# Mutating a minibinder against 6-carboxy-5,6,7,8-tetrahydropterin synthase

The target was 6-carboxy-5,6,7,8-tetrahydropterin synthase from Planctomycetota.

Target sequence: MSSAPDPAPFSLEVEVEFAAAHAIVLMGERERLHGHNWRVVVSVAGDRLDGEELLCDFHAIERMLGAIVAPFRDGNLNETAPFDRVNPTAEAVARYIGAELAAALIRTTPTVHLEWVRVTEAPRCTAVVRLARAQRQQP

Starting binder: RRLQAVPIDNGNYFLVLGERAYRLYRDRGRYYLKFKGKAVELTEEDYELFRREAGEERAREVFERVLRELERR

The predicted pose of the binder on its target:
Amino acid sequence: MSSAPDPAPFSLEVEVEFAAAHAIVLMGERERLHGHNWRVVVSVAGDRLDGEELLCDFHAIERMLGAIVAPFRDGNLNETAPFDRVNPTAEAVARYIGAELAAALIRTTPTVHLEWVRVTEAPRCTAVVRLARAQRQQP
Amino acid sequence: RRLQAVPIDNGNYFLVLGERAYRLYRDRGRYYLKFKGKAVELTEEDYELFRREAGEERAREVFERVLRELERR
Repeated sequence: MSSAPDPAPFSLEVEVEFAAAHAIVLMGERERLHGHNWRVVVSVAGDRLDGEELLCDFHAIERMLGAIVAPFRDGNLNETAPFDRVNPTAEAVARYIGAELAAALIRTTPTVHLEWVRVTEAPRCTAVVRLARAQRQQP
Repeated sequence: RRLQAVPIDNGNYFLVLGERAYRLYRDRGRYYLKFKGKAVELTEEDYELFRREAGEERAREVFERVLRELERR
């Protein structure tokens, strides 16, 4: 807390749900295929409001998030990229969504940044990916 | 591709075929198959066939008929 960059003063949380089946490899063994109502919450944050007192258009965030999860909706994750090759754990799902949304925000809404993604696959089971506030380093 | 009934954590089921998962559920005494916002009502007989015996040839035949109705929307 003390030496980290100050949190941005504004944030918006956006939620999407999707139903999907998955089976993960756990301790070297693949579990039986089963389904969840997956819940995804993302937090986007920024330093300034625009001339209409908006941090950003949260409907655009909803649309981007919806587009990212659309291939998973009503699907079997184990047959859907990238989880046809990556173990579809809640953590891996959160990491993928976070990477995709962060990239989309850089291109479309550079006044905000993605703080975290929370993915809940089952009651009381939530994975969180936290993204450091961008340091504006060039690739 | 093999049709299979897969439980969901809230007591409902998916019917999974390849990359697709069709929601199989009961609501207020009626039975449904749903996929991406479209739903078709099932008889109790077909619901139980799907839930209990999705892997059987009979279930696949019934599923294909139901799927055609679902996709007609």

All structures and binding effects described here were predicted by computation, and none was measured in a laboratory.

## The first strand and the loops

The first step combined I8V and D9Q, which were predicted to leave binding about the same. Ile8, on the binder's first strand, had rested against target Gly35 and His36, whereas the shorter valine reached only Gly35. In the adjoining loop, Gln9 gave up the aspartate's hydrogen bonds to those target residues and lay against target Ala122 instead of Pro123. The contacts did not explain why these losses were tolerated. The starting design remained the incumbent, the best design so far.

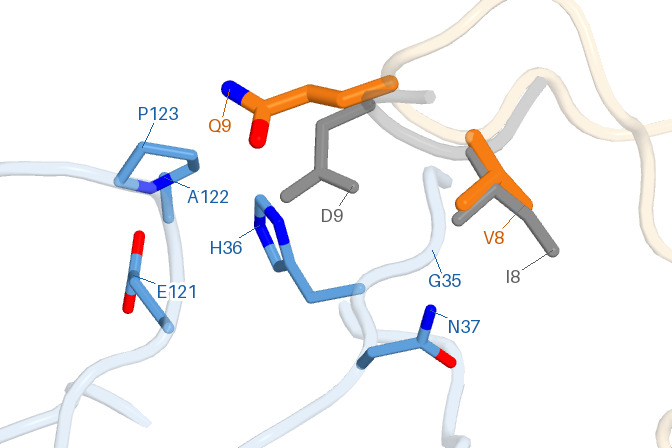
I8V and D9Q beside target Gly35, His36, Ala122 and Pro123, with old side chains in gray, new ones in orange and target residues in blue. Each close-up shows one of several predicted models, with close polar atoms joined by dashes; the text follows the consensus of the predictions, so the two can differ.

Next came E19D with R20E, a pair predicted to impair binding. Binder residue 19, in the loop before the third strand, kept its backbone hydrogen bond with target Asn76, but as aspartate it also met target Glu79. Binder residue 20 only grazed the surface around target Asp74, before and after. Added negative charge near these acidic residues was a plausible cause, although neither mutation was tested alone.

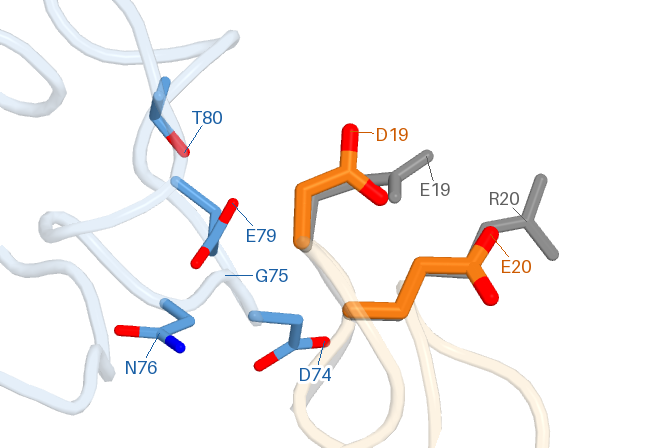
E19D and R20E with target Asp74, Gly75, Asn76 and Glu79.

V6T and G18L together were predicted to impair binding severely. Binder Val6 had packed against target Leu33 and His34, and the backbone of loop residue Gly18 had hydrogen-bonded to target Asn76. The variant could not be placed reliably on the target. Threonine may have been too polar for the leucine contact, or the binder's loop may have needed the compactness and flexibility of glycine.

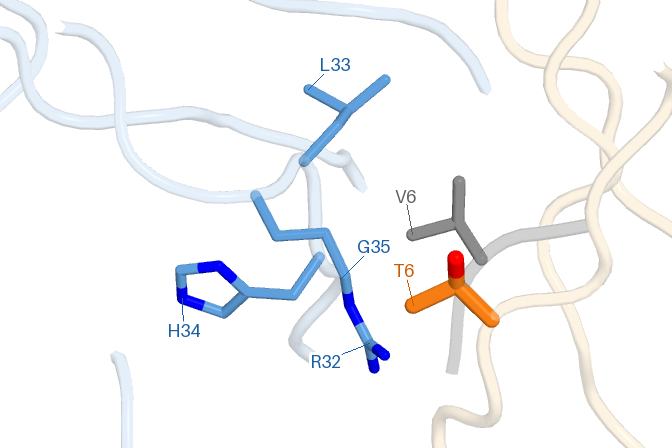
V6T next to target Leu33, His34 and Gly35.

The following step, E19K with E57R, was predicted to improve binding. Binder Lys19 preserved the backbone bond with target Asn76 and added contact with target Glu79, while position 57, on the binder's second helix, had no persistent contact in either form. No salt bridge was modelled for the lysine, but a positive side chain would suit this acidic neighbourhood. The distant mutation could also have helped through overall charge. Both were carried into the new incumbent.

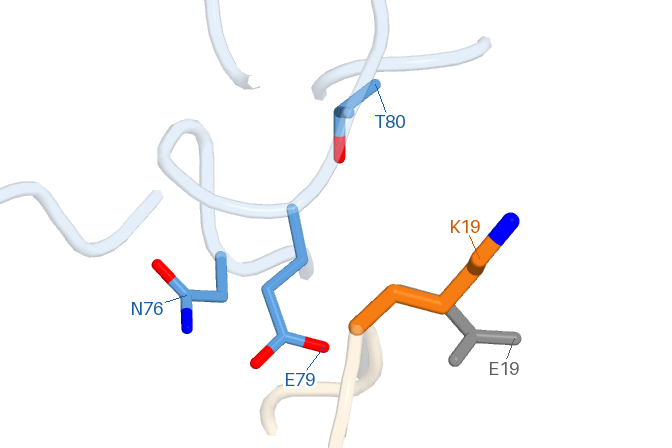
E19K alongside target Asn76, Glu79 and Thr80.

## The second and third strands

With N10G and R23K, binding was predicted to improve again, and both mutations were kept. The binder's loop lost the light touch of Asn10 on target Asn37, as well as the backbone bond between Asp9 and target Gly35. On the third strand, Arg23 had formed a salt bridge with target Asp74, whereas lysine merely brushed target Ala19 and Asp74. These losses did not account for the gain. Glycine might have relieved strain in the loop, but that was conjecture.

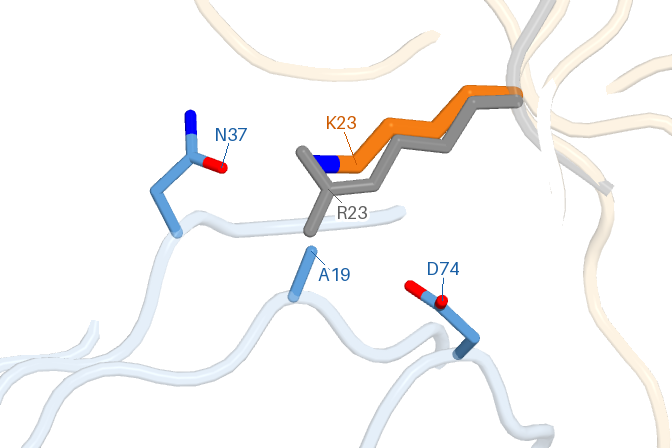
R23K among target Ala19, Asn37 and Asp74.

The single mutation A21H was predicted to impair binding greatly. Ala21, on the binder's third strand, had made a main-chain hydrogen bond with target Asp74 and nestled against Asp74 and Gly75. With histidine, no dependable bound arrangement emerged. Backbones this close together probably left too little room for a rigid ring.

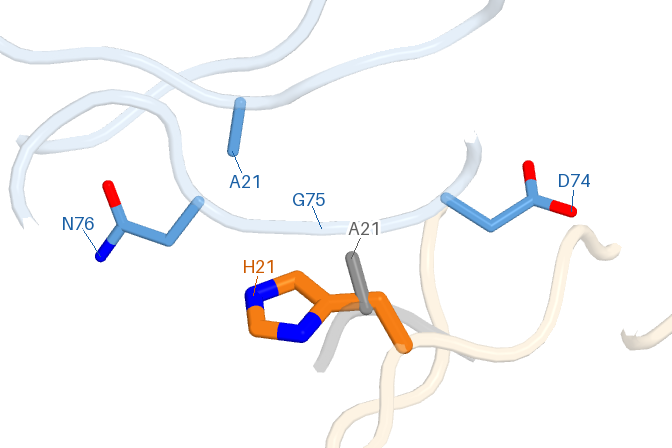
A21H in the binder, with target Ala21, Asp74, Gly75 and Asn76.

N12S made no appreciable difference to predicted binding and was not retained. Neither asparagine nor serine at this position on the binder's second strand engaged the target consistently, so exchanging these small polar side chains presumably had little to disturb.

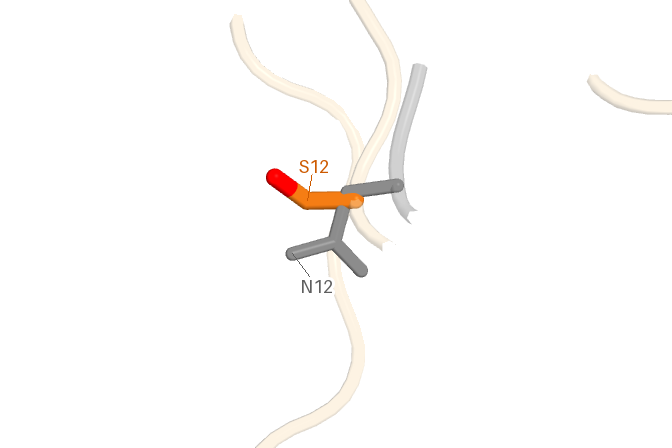
N12S, with no target residue near enough to be drawn.

K19Y paired with R20L was predicted to impair binding sharply. The contacts hardly changed: binder Tyr19 still bonded through its backbone to target Asn76 and lay against Glu79, and Leu20 skimmed target Asp74 and Gly75 as arginine had. What had gone was positive charge beside an acidic patch. Together with the earlier steps at these positions, this suggested that electrostatic attraction mattered even without a direct salt bridge.

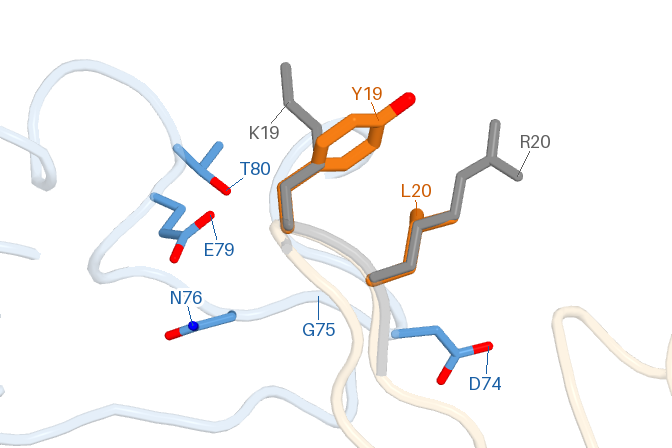
K19Y and R20L near target Asp74, Gly75, Asn76 and Glu79.

F14M, on its own, was predicted to improve binding by a large margin. On the binder's second strand, Phe14 had covered target Ala19, Ala20, Ala21 and Gly35, of which methionine kept only Ala19 and Ala20. Elsewhere, binder Asp9 gained a hydrogen bond to the backbone of target Asn37, and binder Ala21 stopped packing against target Asp74 while keeping its backbone bond. A slender, flexible hydrophobic side chain may have fitted this alanine-rich surface better than a ring, letting the neighbouring strands settle. The Met14 design became the incumbent.

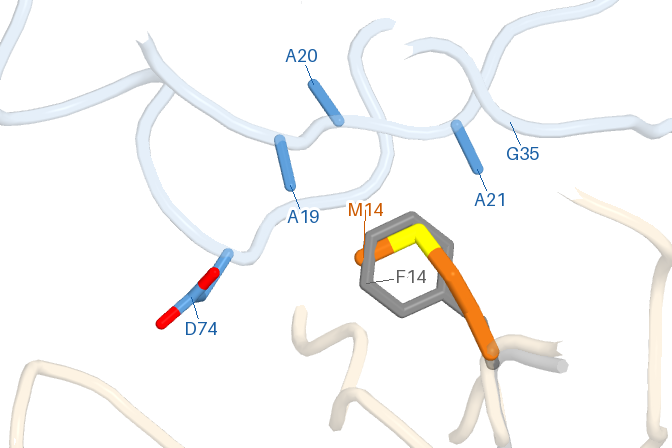
F14M facing target Ala19, Ala20, Ala21 and Gly35.

## Side chains along the first strand

After I8A, predicted binding was essentially unchanged, so the incumbent kept Ile8. Alanine retained contact with target Gly35 and lost His36, just as valine had, while binder Met14 picked up target Ala21. The bulk of the isoleucine appeared dispensable, or else the extra methionine contact made up for it.

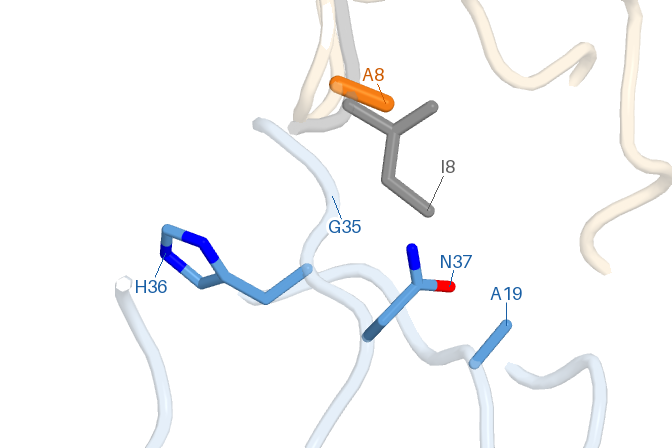
I8A beside target Gly35, His36 and Asn37.

Introducing Q4W and V6I was predicted to impair binding. Binder Gln4 had made glancing contact with target Leu33, and tryptophan found no lasting partner. Ile6 still sat against target Leu33 and His34, but binder Met14 lost its contact with target Ala20. The larger residue at position 6 may have nudged the sheet out of place, though the tryptophan could equally have been responsible.

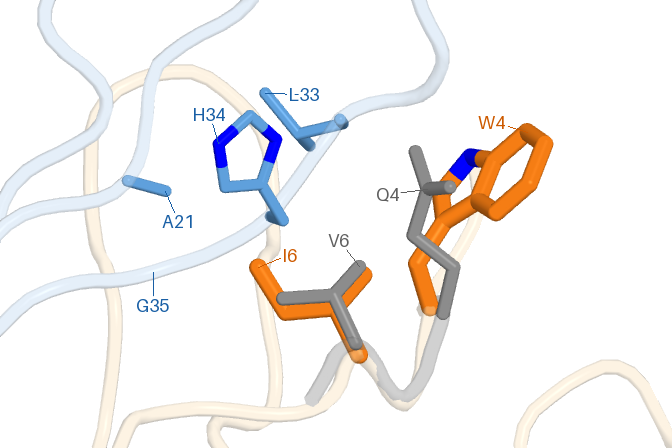
Q4W and V6I with target Ala21, Leu33, His34 and Gly35.

## The sheet face and its flanking loops

M14E with A21M was predicted to impair binding heavily. Binder Glu14 no longer held on to target Ala19 and Ala20, while Met21 spread over that alanine patch and kept the backbone bond to target Asp74. Binder Lys23 gained a salt bridge to Asp74, but Lys36 lost both its hydrogen bond and its packing there. A carboxylate is costly to strip of water against a nonpolar surface, which made Glu14 a reasonable suspect, although crowding by Met21 could have contributed.

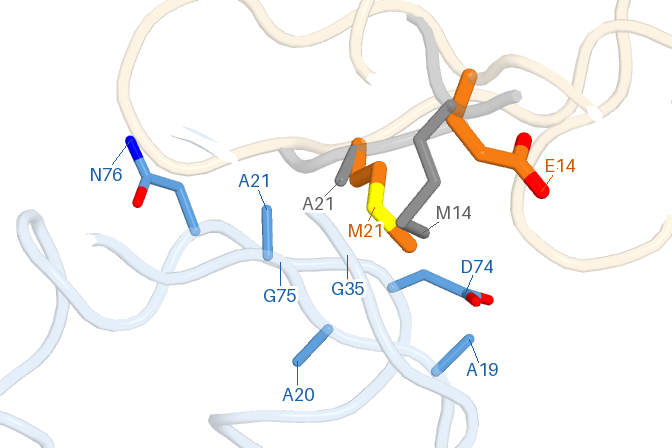
M14E and A21M in the binder, opposite target Ala19, Ala20, Ala21 and Asp74.

The step combining D9W and R20P was also predicted to impair binding severely, and it yielded no trustworthy placement of the binder. Asp9 had hydrogen-bonded to target His36 and the backbone of Asn37, a role that bulky tryptophan was unlikely to fill. Proline removed a positive charge and a backbone NH between binder residues 19 and 21, both of which bonded to the target's main chain. Either change might have been enough.

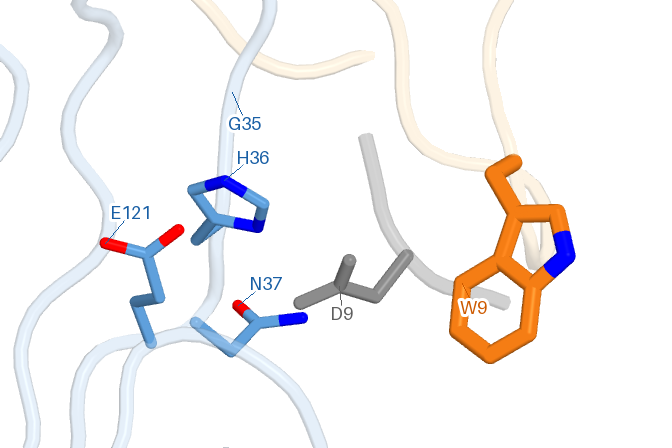
D9W, with the variant laid onto the earlier design's pose, near target Gly35, His36, Asn37 and Glu121.

Tested alone, A21Y was predicted to impair binding drastically. Binder Ala21 had tucked against target Gly75 and bonded to the backbone of Asp74, but tyrosine, like histidine, left the complex without a well-defined geometry. Flexible methionine had at least preserved the backbone bond, so rigid rings seemed especially hard to accommodate here.

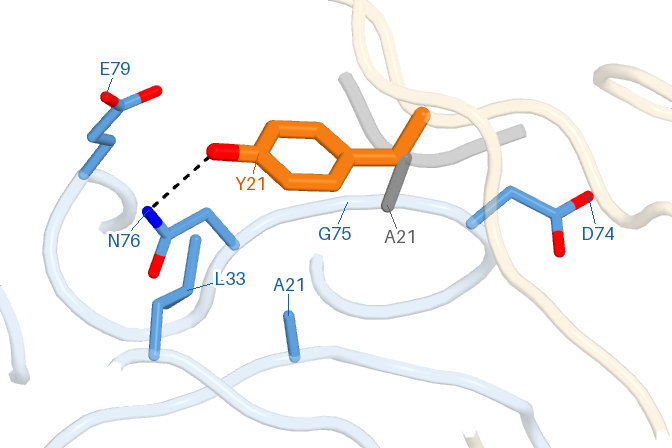
A21Y in the binder, with target Leu33, Asp74, Gly75 and Asn76.

I8E and G18A were jointly predicted to impair binding greatly. Binder Glu8 stayed against target Gly35, lost His36 and hydrogen-bonded to Asn37. Binder Lys23 also bonded to Asn37 and Met14 reached Gly35, but Asp9 lost its bond to the Asn37 backbone. In the binder's loop, Ala18 kept the backbone bond to target Asn76. Since smaller nonpolar residues had been tolerated at position 8, the new charge or strain from replacing glycine seemed likelier causes than lost packing.

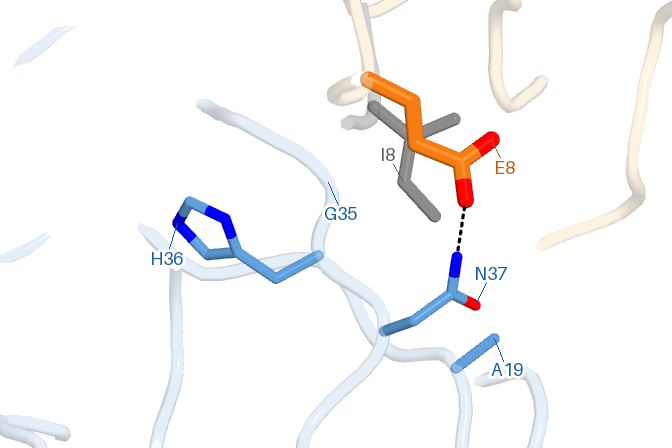
I8E next to target Ala19, Gly35, His36 and Asn37.

Combining M14E with K36Y was predicted to impair binding by a wide margin. Binder Glu14 lost the methionine's contacts with the alanine patch and lay close to target Asp74, where like charges would repel. Tyr36, in a binder loop, preserved the lysine's contacts with Asp74, packed against target Arg73 and hydrogen-bonded to the backbone of target Ala70. These additions apparently could not offset the glutamate, the loss of the lysine's charge, or both.

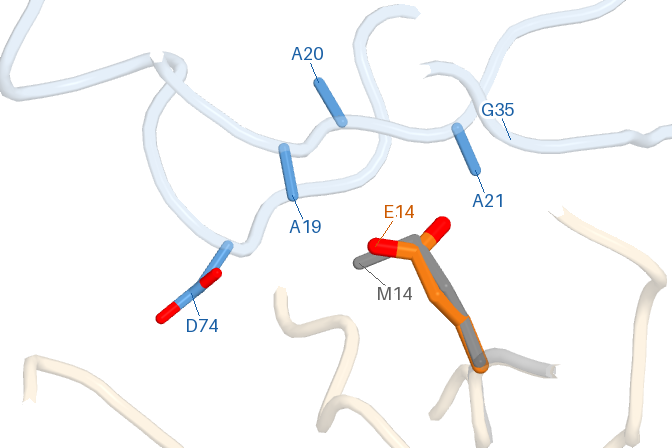
M14E with target Ala19, Ala20, Ala21 and Asp74.

## The whole interface

The best design overall was the incumbent established by F14M, carrying N10G, F14M, E19K, R23K and E57R. Together these mutations were predicted to improve binding greatly over the start, and the interface was modelled with confidence.

Final binder: RRLQAVPIDGGNYMLVLGKRAYKLYRDRGRYYLKFKGKAVELTEEDYELFRREAGERRAREVFERVLRELERR

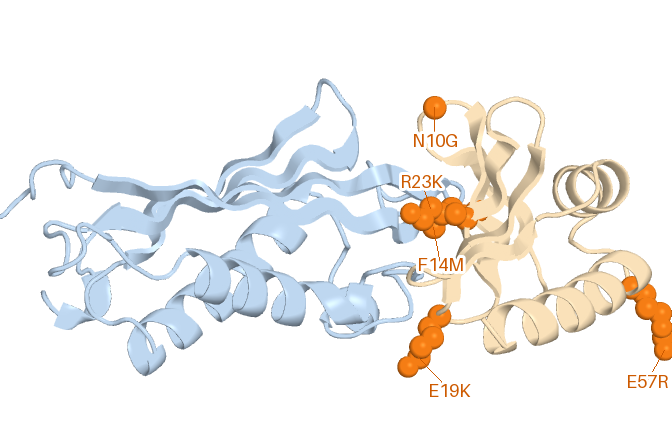
The final complex, with the target in pale blue, the binder in pale orange and side chains that differ from the start as orange spheres.

The predictions favored a binder that held two stretches of the target largely through its backbone. On one side, binder Pro7 paired with target Gly35, supported by hydrogen bonds from Asp9 to target His36 and Asn37. On the other, the backbones of binder Gly18 and Lys19 bonded to target Asn76, and those of binder Ala21 and Lys36 to target Asp74.

Around these bonds, the favored side chains were nonpolar and mostly modest in size. The clearest single gain came from methionine at binder position 14, over target Ala19 and Ala20. Binder Val6 and Val16 covered target Leu33, Phe35 lay against target Asp74, and position 21 was best left as alanine. Position 8 tolerated smaller nonpolar residues. Near the target's acidic loop, the predictions leaned toward positive charge, with binder Lys19 and Arg20 close by and Arg1 forming a salt bridge to target Glu79 in the final model.

The predictions argued most directly against aromatic rings at binder position 21. On the weaker evidence of paired mutations, they also disfavored glutamate at 8 or 14, replacing Val6 or Gly18, tryptophan at 9, and removing positive charge from 19 and 20. Extra contacts did not reliably improve predicted binding, which appeared to depend more on side chains that matched the local charge and left the backbones room to meet.